# Side-chain questions for a nanobody against a STAS domain

The target is a STAS domain-containing protein from Polyangia: MTDTTTRPSGSDTDIKGPGYRVWFDAPARTVHFEGVLRLSTSEYKPIEDLLDRVLLDHPALGLRMTELQFLNSSGINMLYKFAIAARKKGDIEVKVHGSSTIPWQGKSLPNLKKFLPTIVIALD

The starting nanobody, numbered sequentially along its chain: QLQLVESGGGLVQAGGSMRLSCAASRNVAFLPMGWHRQAPGKQRELVAKIDGDDTDYADSVKGRFTISRDNTKNTVYLQMNSLKVEDTAVYYCAAALGLSGREYWGQGTQVTVSS

Every structure and binding effect here is inferred by computation, not observed in an experiment.

## Variant 1

Problem: Our template, the best design so far, is initially the starting nanobody. Its Phe30 rests on target Leu55, Leu56, Lys88 and Lys89; Leu99 nestles among target Glu48, Leu51, Asp52, Lys81 and Phe82; Ser100 hydrogen-bonds to target Lys45, Asp49 and Asp52. Is it improved by Phe30 to Trp, Leu99 to Phe and Ser100 to Gln?

Solution: It appears not; predicted binding worsens greatly, and no reliable complex emerges. The larger side chains may crowd the site.

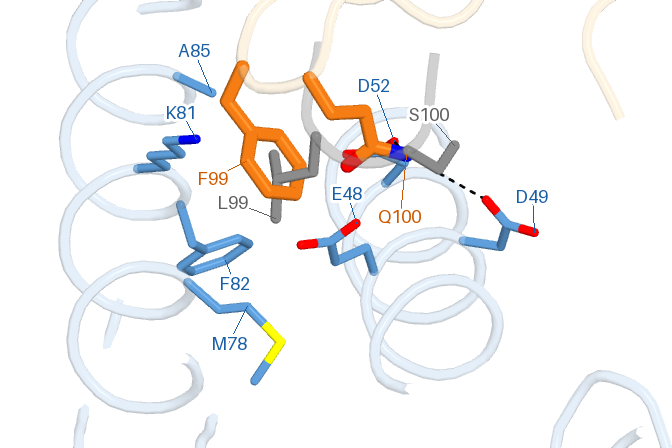
Leu99 to Phe and Ser100 to Gln near target Asp49, Asp52 and Phe82, with old side chains gray, new ones orange and target residues blue. Here and below, any dashes link polar atoms that lie close in one sampled model; the text goes by what most predictions agree on, which may be fewer bonds.

## Variant 2

Problem: Binder Leu31, in CDR1, only grazes target Leu56. Does Leu31 to Asp weaken or strengthen binding?

Solution: It sharply weakens predicted binding, leaving the nanobody's placement uncertain. So slight a contact hardly explains this; a charge here may disturb the loop.

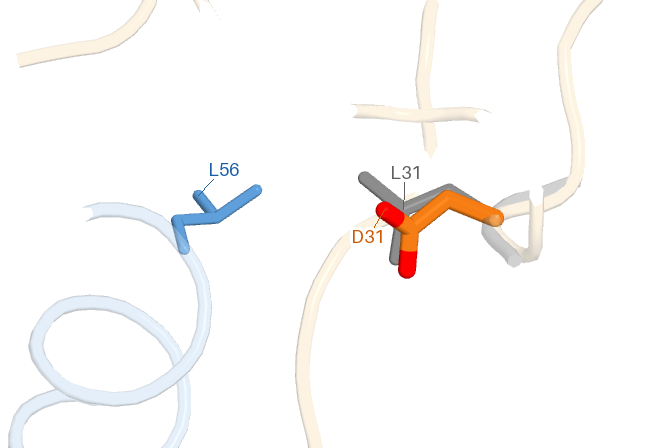
Leu31 to Asp beside target Leu56, overlaid on the template's pose.

## Variant 3

Problem: Binder Phe30, in CDR1, spans target Leu55, Leu56, Lys88 and Lys89. Could you check whether Phe30 to Gln gives the target a stronger partner?

Solution: No, a weaker one is predicted. Gln30 keeps the lysines but loses the leucines, suggesting that a polar amide cannot replace the ring on this hydrophobic patch.

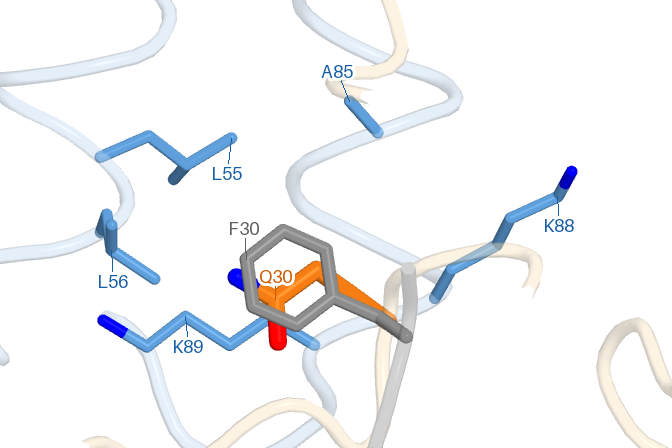
Phe30 to Gln near target Leu55, Leu56, Lys88 and Lys89.

## Variant 4

Problem: In CDR3, Leu99's backbone hydrogen-bonds to target Asp52 and Lys81, while Arg102 forms a salt bridge with target Asp49. Is the binder improved by Leu99 to Pro and Arg102 to Gln?

Solution: It appears not; modelled binding is far worse, with no dependable arrangement. Proline lacks a backbone NH and glutamine lacks a charge, so either could contribute.

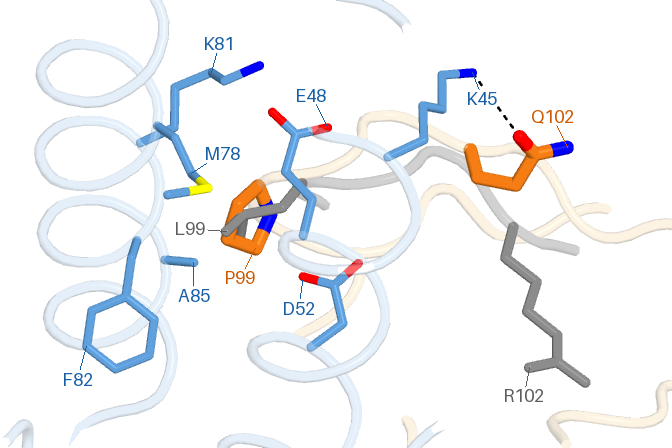
Leu99 to Pro and Arg102 to Gln, with target Glu48, Asp52 and Lys81.

## Variant 5

Problem: Binder Phe30 and Leu99 cover hydrophobic parts of the target, and Ser100 bonds to its aspartates. Do Phe30 to Asp, Leu99 to His and Ser100 to Asn weaken or strengthen binding?

Solution: They weaken it severely in the prediction, which finds no convincing fit. Lost hydrophobic packing is plausible, though the substitutions cannot be separated.

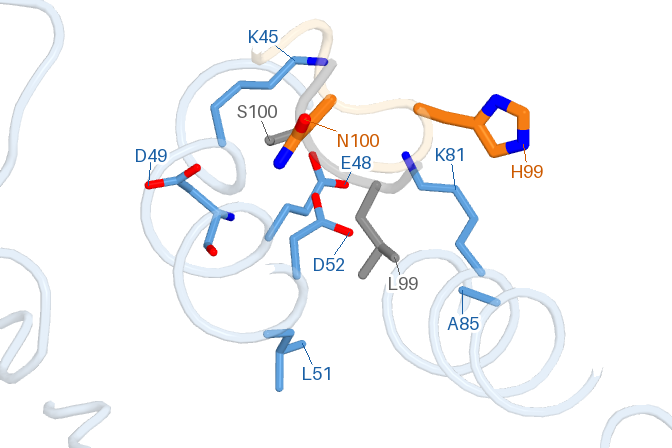
Leu99 to His and Ser100 to Asn, overlaid on the template's pose near target Asp49, Leu51 and Asp52.

## Variant 6

Problem: Gly98, in CDR3, makes a backbone hydrogen bond to target Asp52. Can you tell whether Gly98 to Ala makes a stronger partner?

Solution: Yes, a much stronger one is predicted, and it becomes the template. Ala98 keeps the same bond, so new contacts do not explain the gain. Alanine permits fewer backbone conformations than glycine and may hold the loop nearer its bound shape.

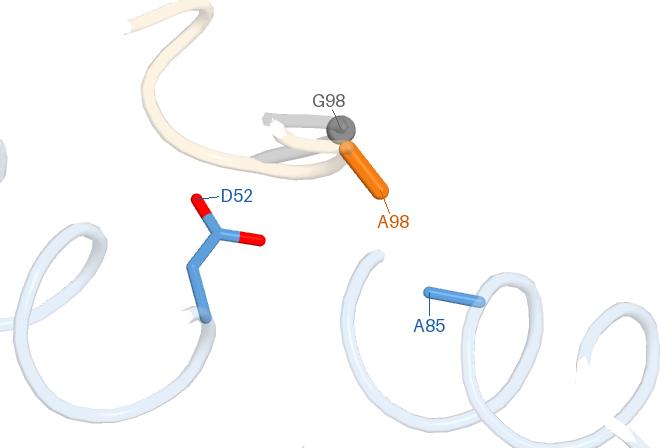
Gly98 to Ala near target Asp52 and Ala85.

## Variant 7

Problem: In CDR1, Arg26 lies against target Leu56 and forms a salt bridge with Asp57; Asn27 brushes target Leu56 and Lys89. Is the binder improved by Arg26 to Tyr and Asn27 to Leu?

Solution: It appears not; computed binding falls steeply. Tyr26 touches the same residues and hydrogen-bonds to Asp57, while Leu27 stays peripheral. A neutral hydrogen bond may poorly replace the charge pair, though Leu27 could also matter.

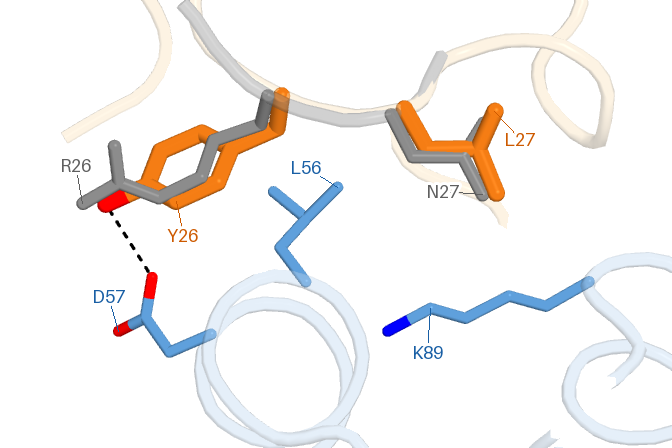
Arg26 to Tyr and Asn27 to Leu near target Leu56, Asp57 and Lys89.

## Variant 8

Problem: Binder Ala29 has no lasting target contact, Leu97 leans on target Asp52, and Ala98 bonds to that aspartate. Do Ala29 to Ser, Leu97 to Val and Ala98 to Gly weaken or strengthen binding?

Solution: They greatly weaken predicted binding. Val97 still meets Asp52, but Gly98 loses the hydrogen bond, and binder Phe30 leaves target Leu55. Glycine's restored flexibility is a likely contributor, given variant 6.

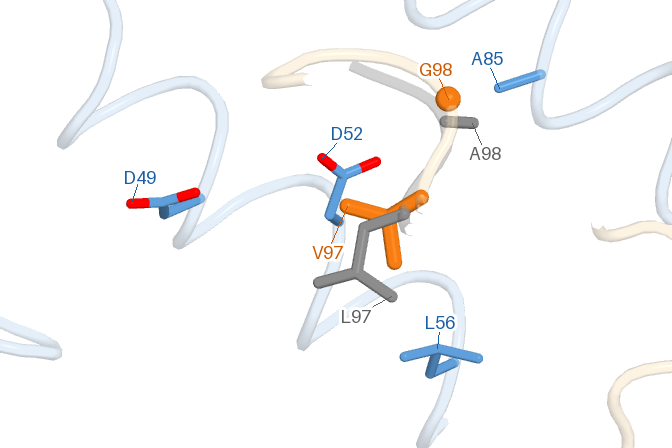
Leu97 to Val and Ala98 to Gly near target Asp52 and Ala85.

## Variant 9

Problem: In CDR3, Ala96 makes no persistent contact, and Leu97 rests on target Asp52. Could you check whether Ala96 to Lys and Leu97 to Gly make a stronger partner?

Solution: Yes, a stronger one is predicted, and both enter the template. Lys96 finds no stable partner, Gly97 only skims Asp52, and binder Phe30 loses target Leu55. These contacts do not explain the gain; perhaps added positive charge suits the acidic target helix.

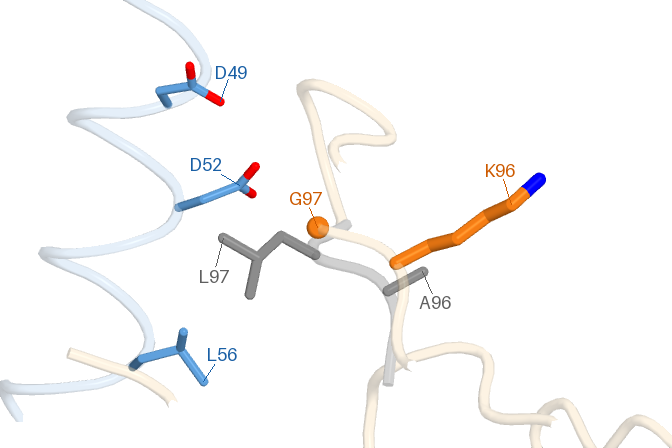
Ala96 to Lys and Leu97 to Gly, with target Asp49, Asp52 and Leu56.

## Variant 10

Problem: Binder Ala98 bonds through its backbone to target Asp52. Is the design improved by Ala98 to Pro?

Solution: It appears not; predicted binding hardly changes, so alanine stays. Pro98 trades the hydrogen bond for packing against target Asp52 and Ala85, while binder Leu99 stops packing against Asp52. Proline's rigidity may help offset these losses.

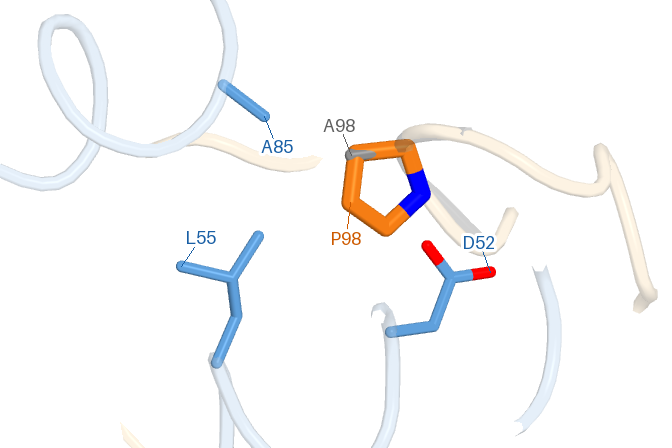
Ala98 to Pro near target Asp52, Leu55 and Ala85.

## Variant 11

Problem: Binder Phe30 now touches target Leu56, Lys88 and Lys89; binder Asp53 (CDR2) and Glu103 (CDR3) have no regular contacts. Do Phe30 to Tyr, Asp53 to Gly and Glu103 to Leu weaken or strengthen binding?

Solution: They strengthen predicted binding, and all join the template. Tyr30 preserves the ring's contacts, and the others gain none. Removing two negative charges may ease repulsion from the acidic helix, but no single substitution can be credited.

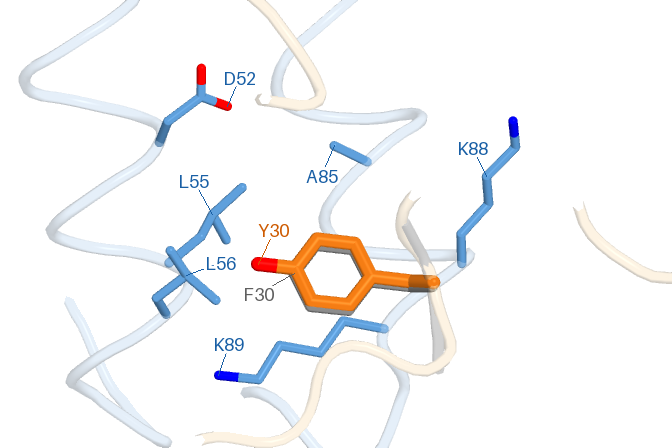
Phe30 to Tyr near target Leu56, Lys88 and Lys89.

## Variant 12

Problem: In CDR1, Val28 and Leu31 graze target Leu56, while Tyr30 covers target Leu56, Lys88 and Lys89. Can you judge whether Val28 to Ile, Tyr30 to Asp and Leu31 to Ile make a stronger partner?

Solution: No, a far weaker one is predicted. Asp30 retains only Lys88, although Ile31 settles against Leu56 and binder Leu2 and Arg26 gain hydrogen bonds to target Asp57. Losing the ring probably matters, as in variant 3.

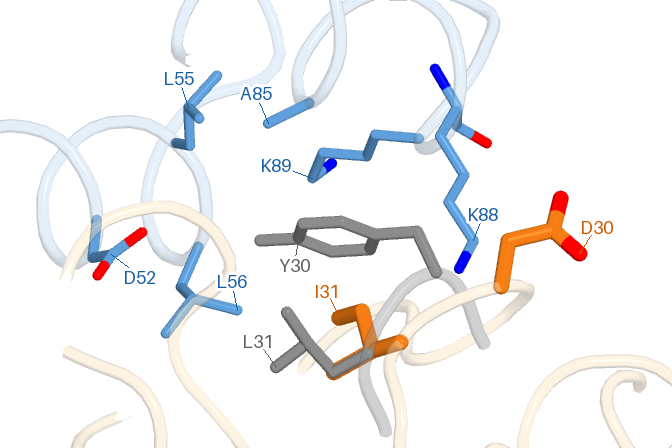
Tyr30 to Asp and Leu31 to Ile near target Leu56, Lys88 and Lys89.

## Variant 13

Problem: Binder Ala98, Leu99 and Ser100 all hydrogen-bond to target Asp52, with the leucine tucked against target Leu51 and Phe82. Is the design improved by Ala98 to Tyr, Leu99 to Arg and Ser100 to Tyr?

Solution: It appears not; computed binding is much poorer, and no trustworthy complex results. This snug site probably cannot accommodate the combined bulk and charge.

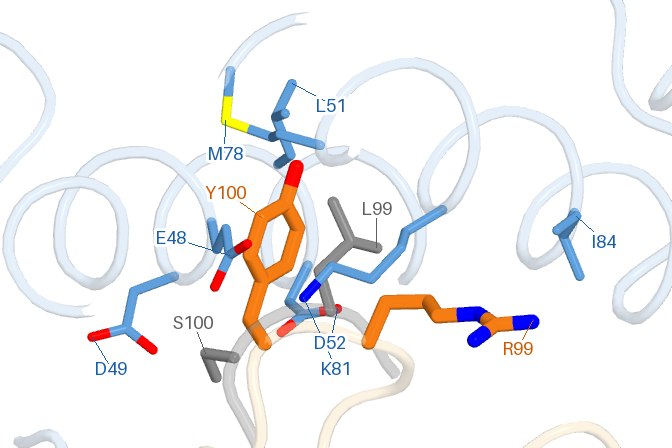
Leu99 to Arg and Ser100 to Tyr, overlaid on the template's pose near target Asp49, Asp52 and Lys81.

## Variant 14

Problem: Binder Leu31 brushes target Leu56, and CDR3's Tyr104 lightly meets target Asp49, Asp52, Arg53 and Leu56. Do Leu31 to Phe and Tyr104 to Asp weaken or strengthen binding?

Solution: They sharply weaken modelled binding. Phe31 presses on Leu56, binder Tyr30 loses that contact, and Asp104 disengages. The new ring may displace Tyr30, and the target's aspartates may repel the new acid.

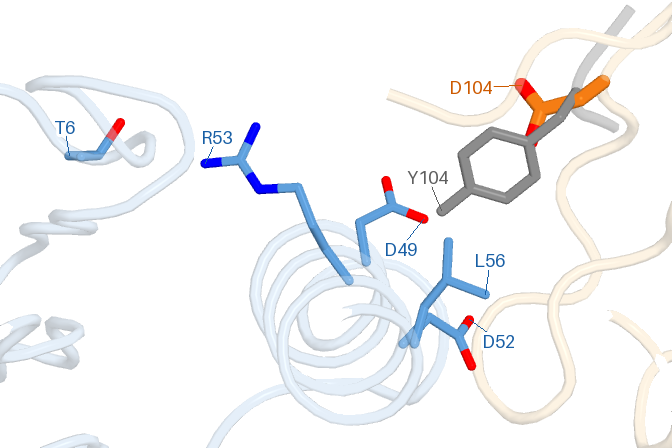
Tyr104 to Asp, with target Asp49, Asp52, Arg53 and Leu56.

## Variant 15

Problem: In this template, binder Arg102 only skims target Asp49. Could you check whether Arg102 to Gly makes a stronger partner?

Solution: No, a roughly equivalent one is predicted, so arginine stays. Gly102 has no lasting contact, while binder Tyr104 gains packing against target Leu56. The arginine seems dispensable here.

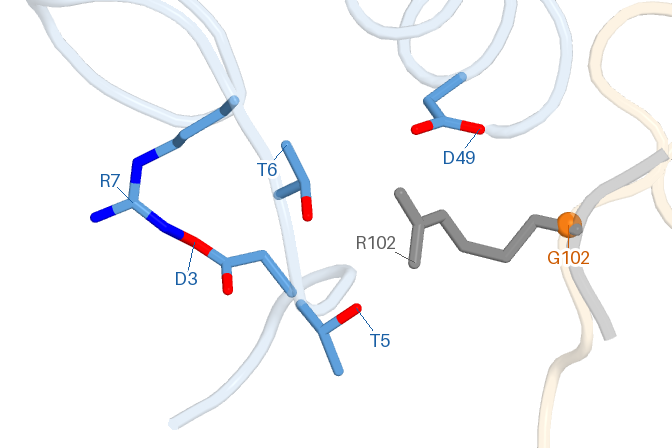
Arg102 to Gly, with target Thr6, Arg7 and Asp49.

## Variant 16

Problem: Binder Ala98, Leu99 and Ser100 grip target Asp52, with Ser100 also bonding to target Lys45 and Asp49. Is the design improved by Ala98 to His, Leu99 to Tyr and Ser100 to Asn?

Solution: It appears not; predicted binding worsens greatly. His98 reaches target Lys81 and Ala85, and Tyr99 adds target Met78. However, Tyr99 loses the backbone bond to Lys81, and Asn100 loses the bonds to Lys45 and Asp52. Extra contact apparently cannot replace well-placed hydrogen bonds.

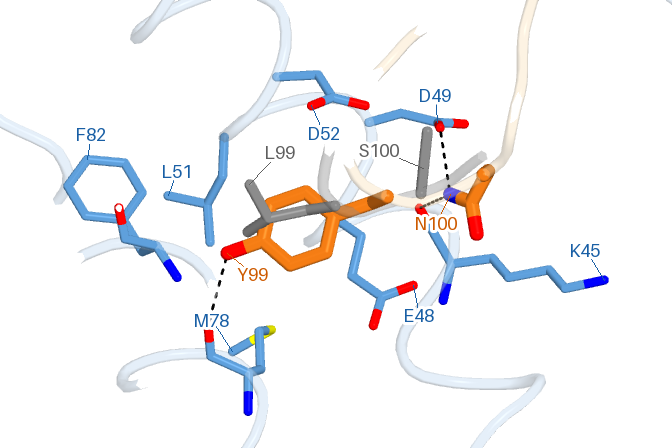
Leu99 to Tyr and Ser100 to Asn near target Lys45, Asp49, Asp52 and Met78.

## What the target wants

The best design is variant 11, predicted to bind far better than the start. It carries Phe30 to Tyr, Asp53 to Gly, Ala96 to Lys, Leu97 to Gly, Gly98 to Ala and Glu103 to Leu.

Its sequence: QLQLVESGGGLVQAGGSMRLSCAASRNVAYLPMGWHRQAPGKQRELVAKIDGGDTDYADSVKGRFTISRDNTKNTVYLQMNSLKVEDTAVYYCAAKGALSGRLYWGQGTQVTVSS

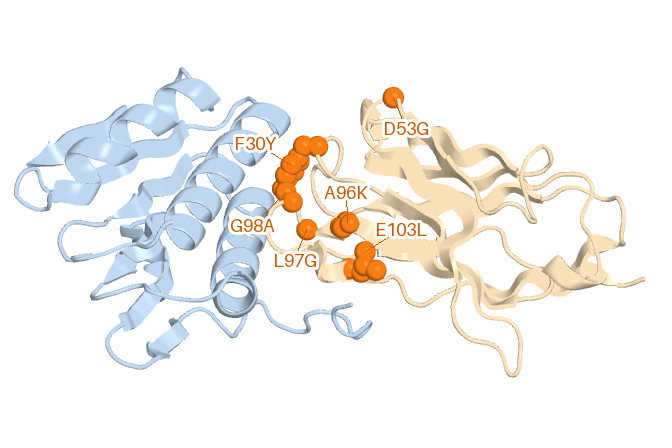
The final complex, with the target pale blue, the binder pale orange and side chains differing from the start as orange spheres.

The predictions favor a compact CDR3 tip around target Asp52. Binder position 98 prefers a residue that restrains the backbone, with alanine and proline performing similarly. Leu99 supplies a hydrophobic side chain against target Leu51 and Phe82, and Ser100 a small hydrogen-bonding one for target Asp49 and Asp52.

In CDR1, they favor phenylalanine or tyrosine at position 30, across target Leu56, Lys88 and Lys89, along with Arg26 paired to target Asp57 and leucine retained at 31. A less negative binder may also help, though that evidence comes from combined substitutions.

They argue against glycine at 98, aspartate at 31, and glutamine or aspartate at 30. They also discourage rebuilding the CDR3 tip with bulky residues: every variant replacing Leu99 or Ser100 fares far worse, although neither is changed alone.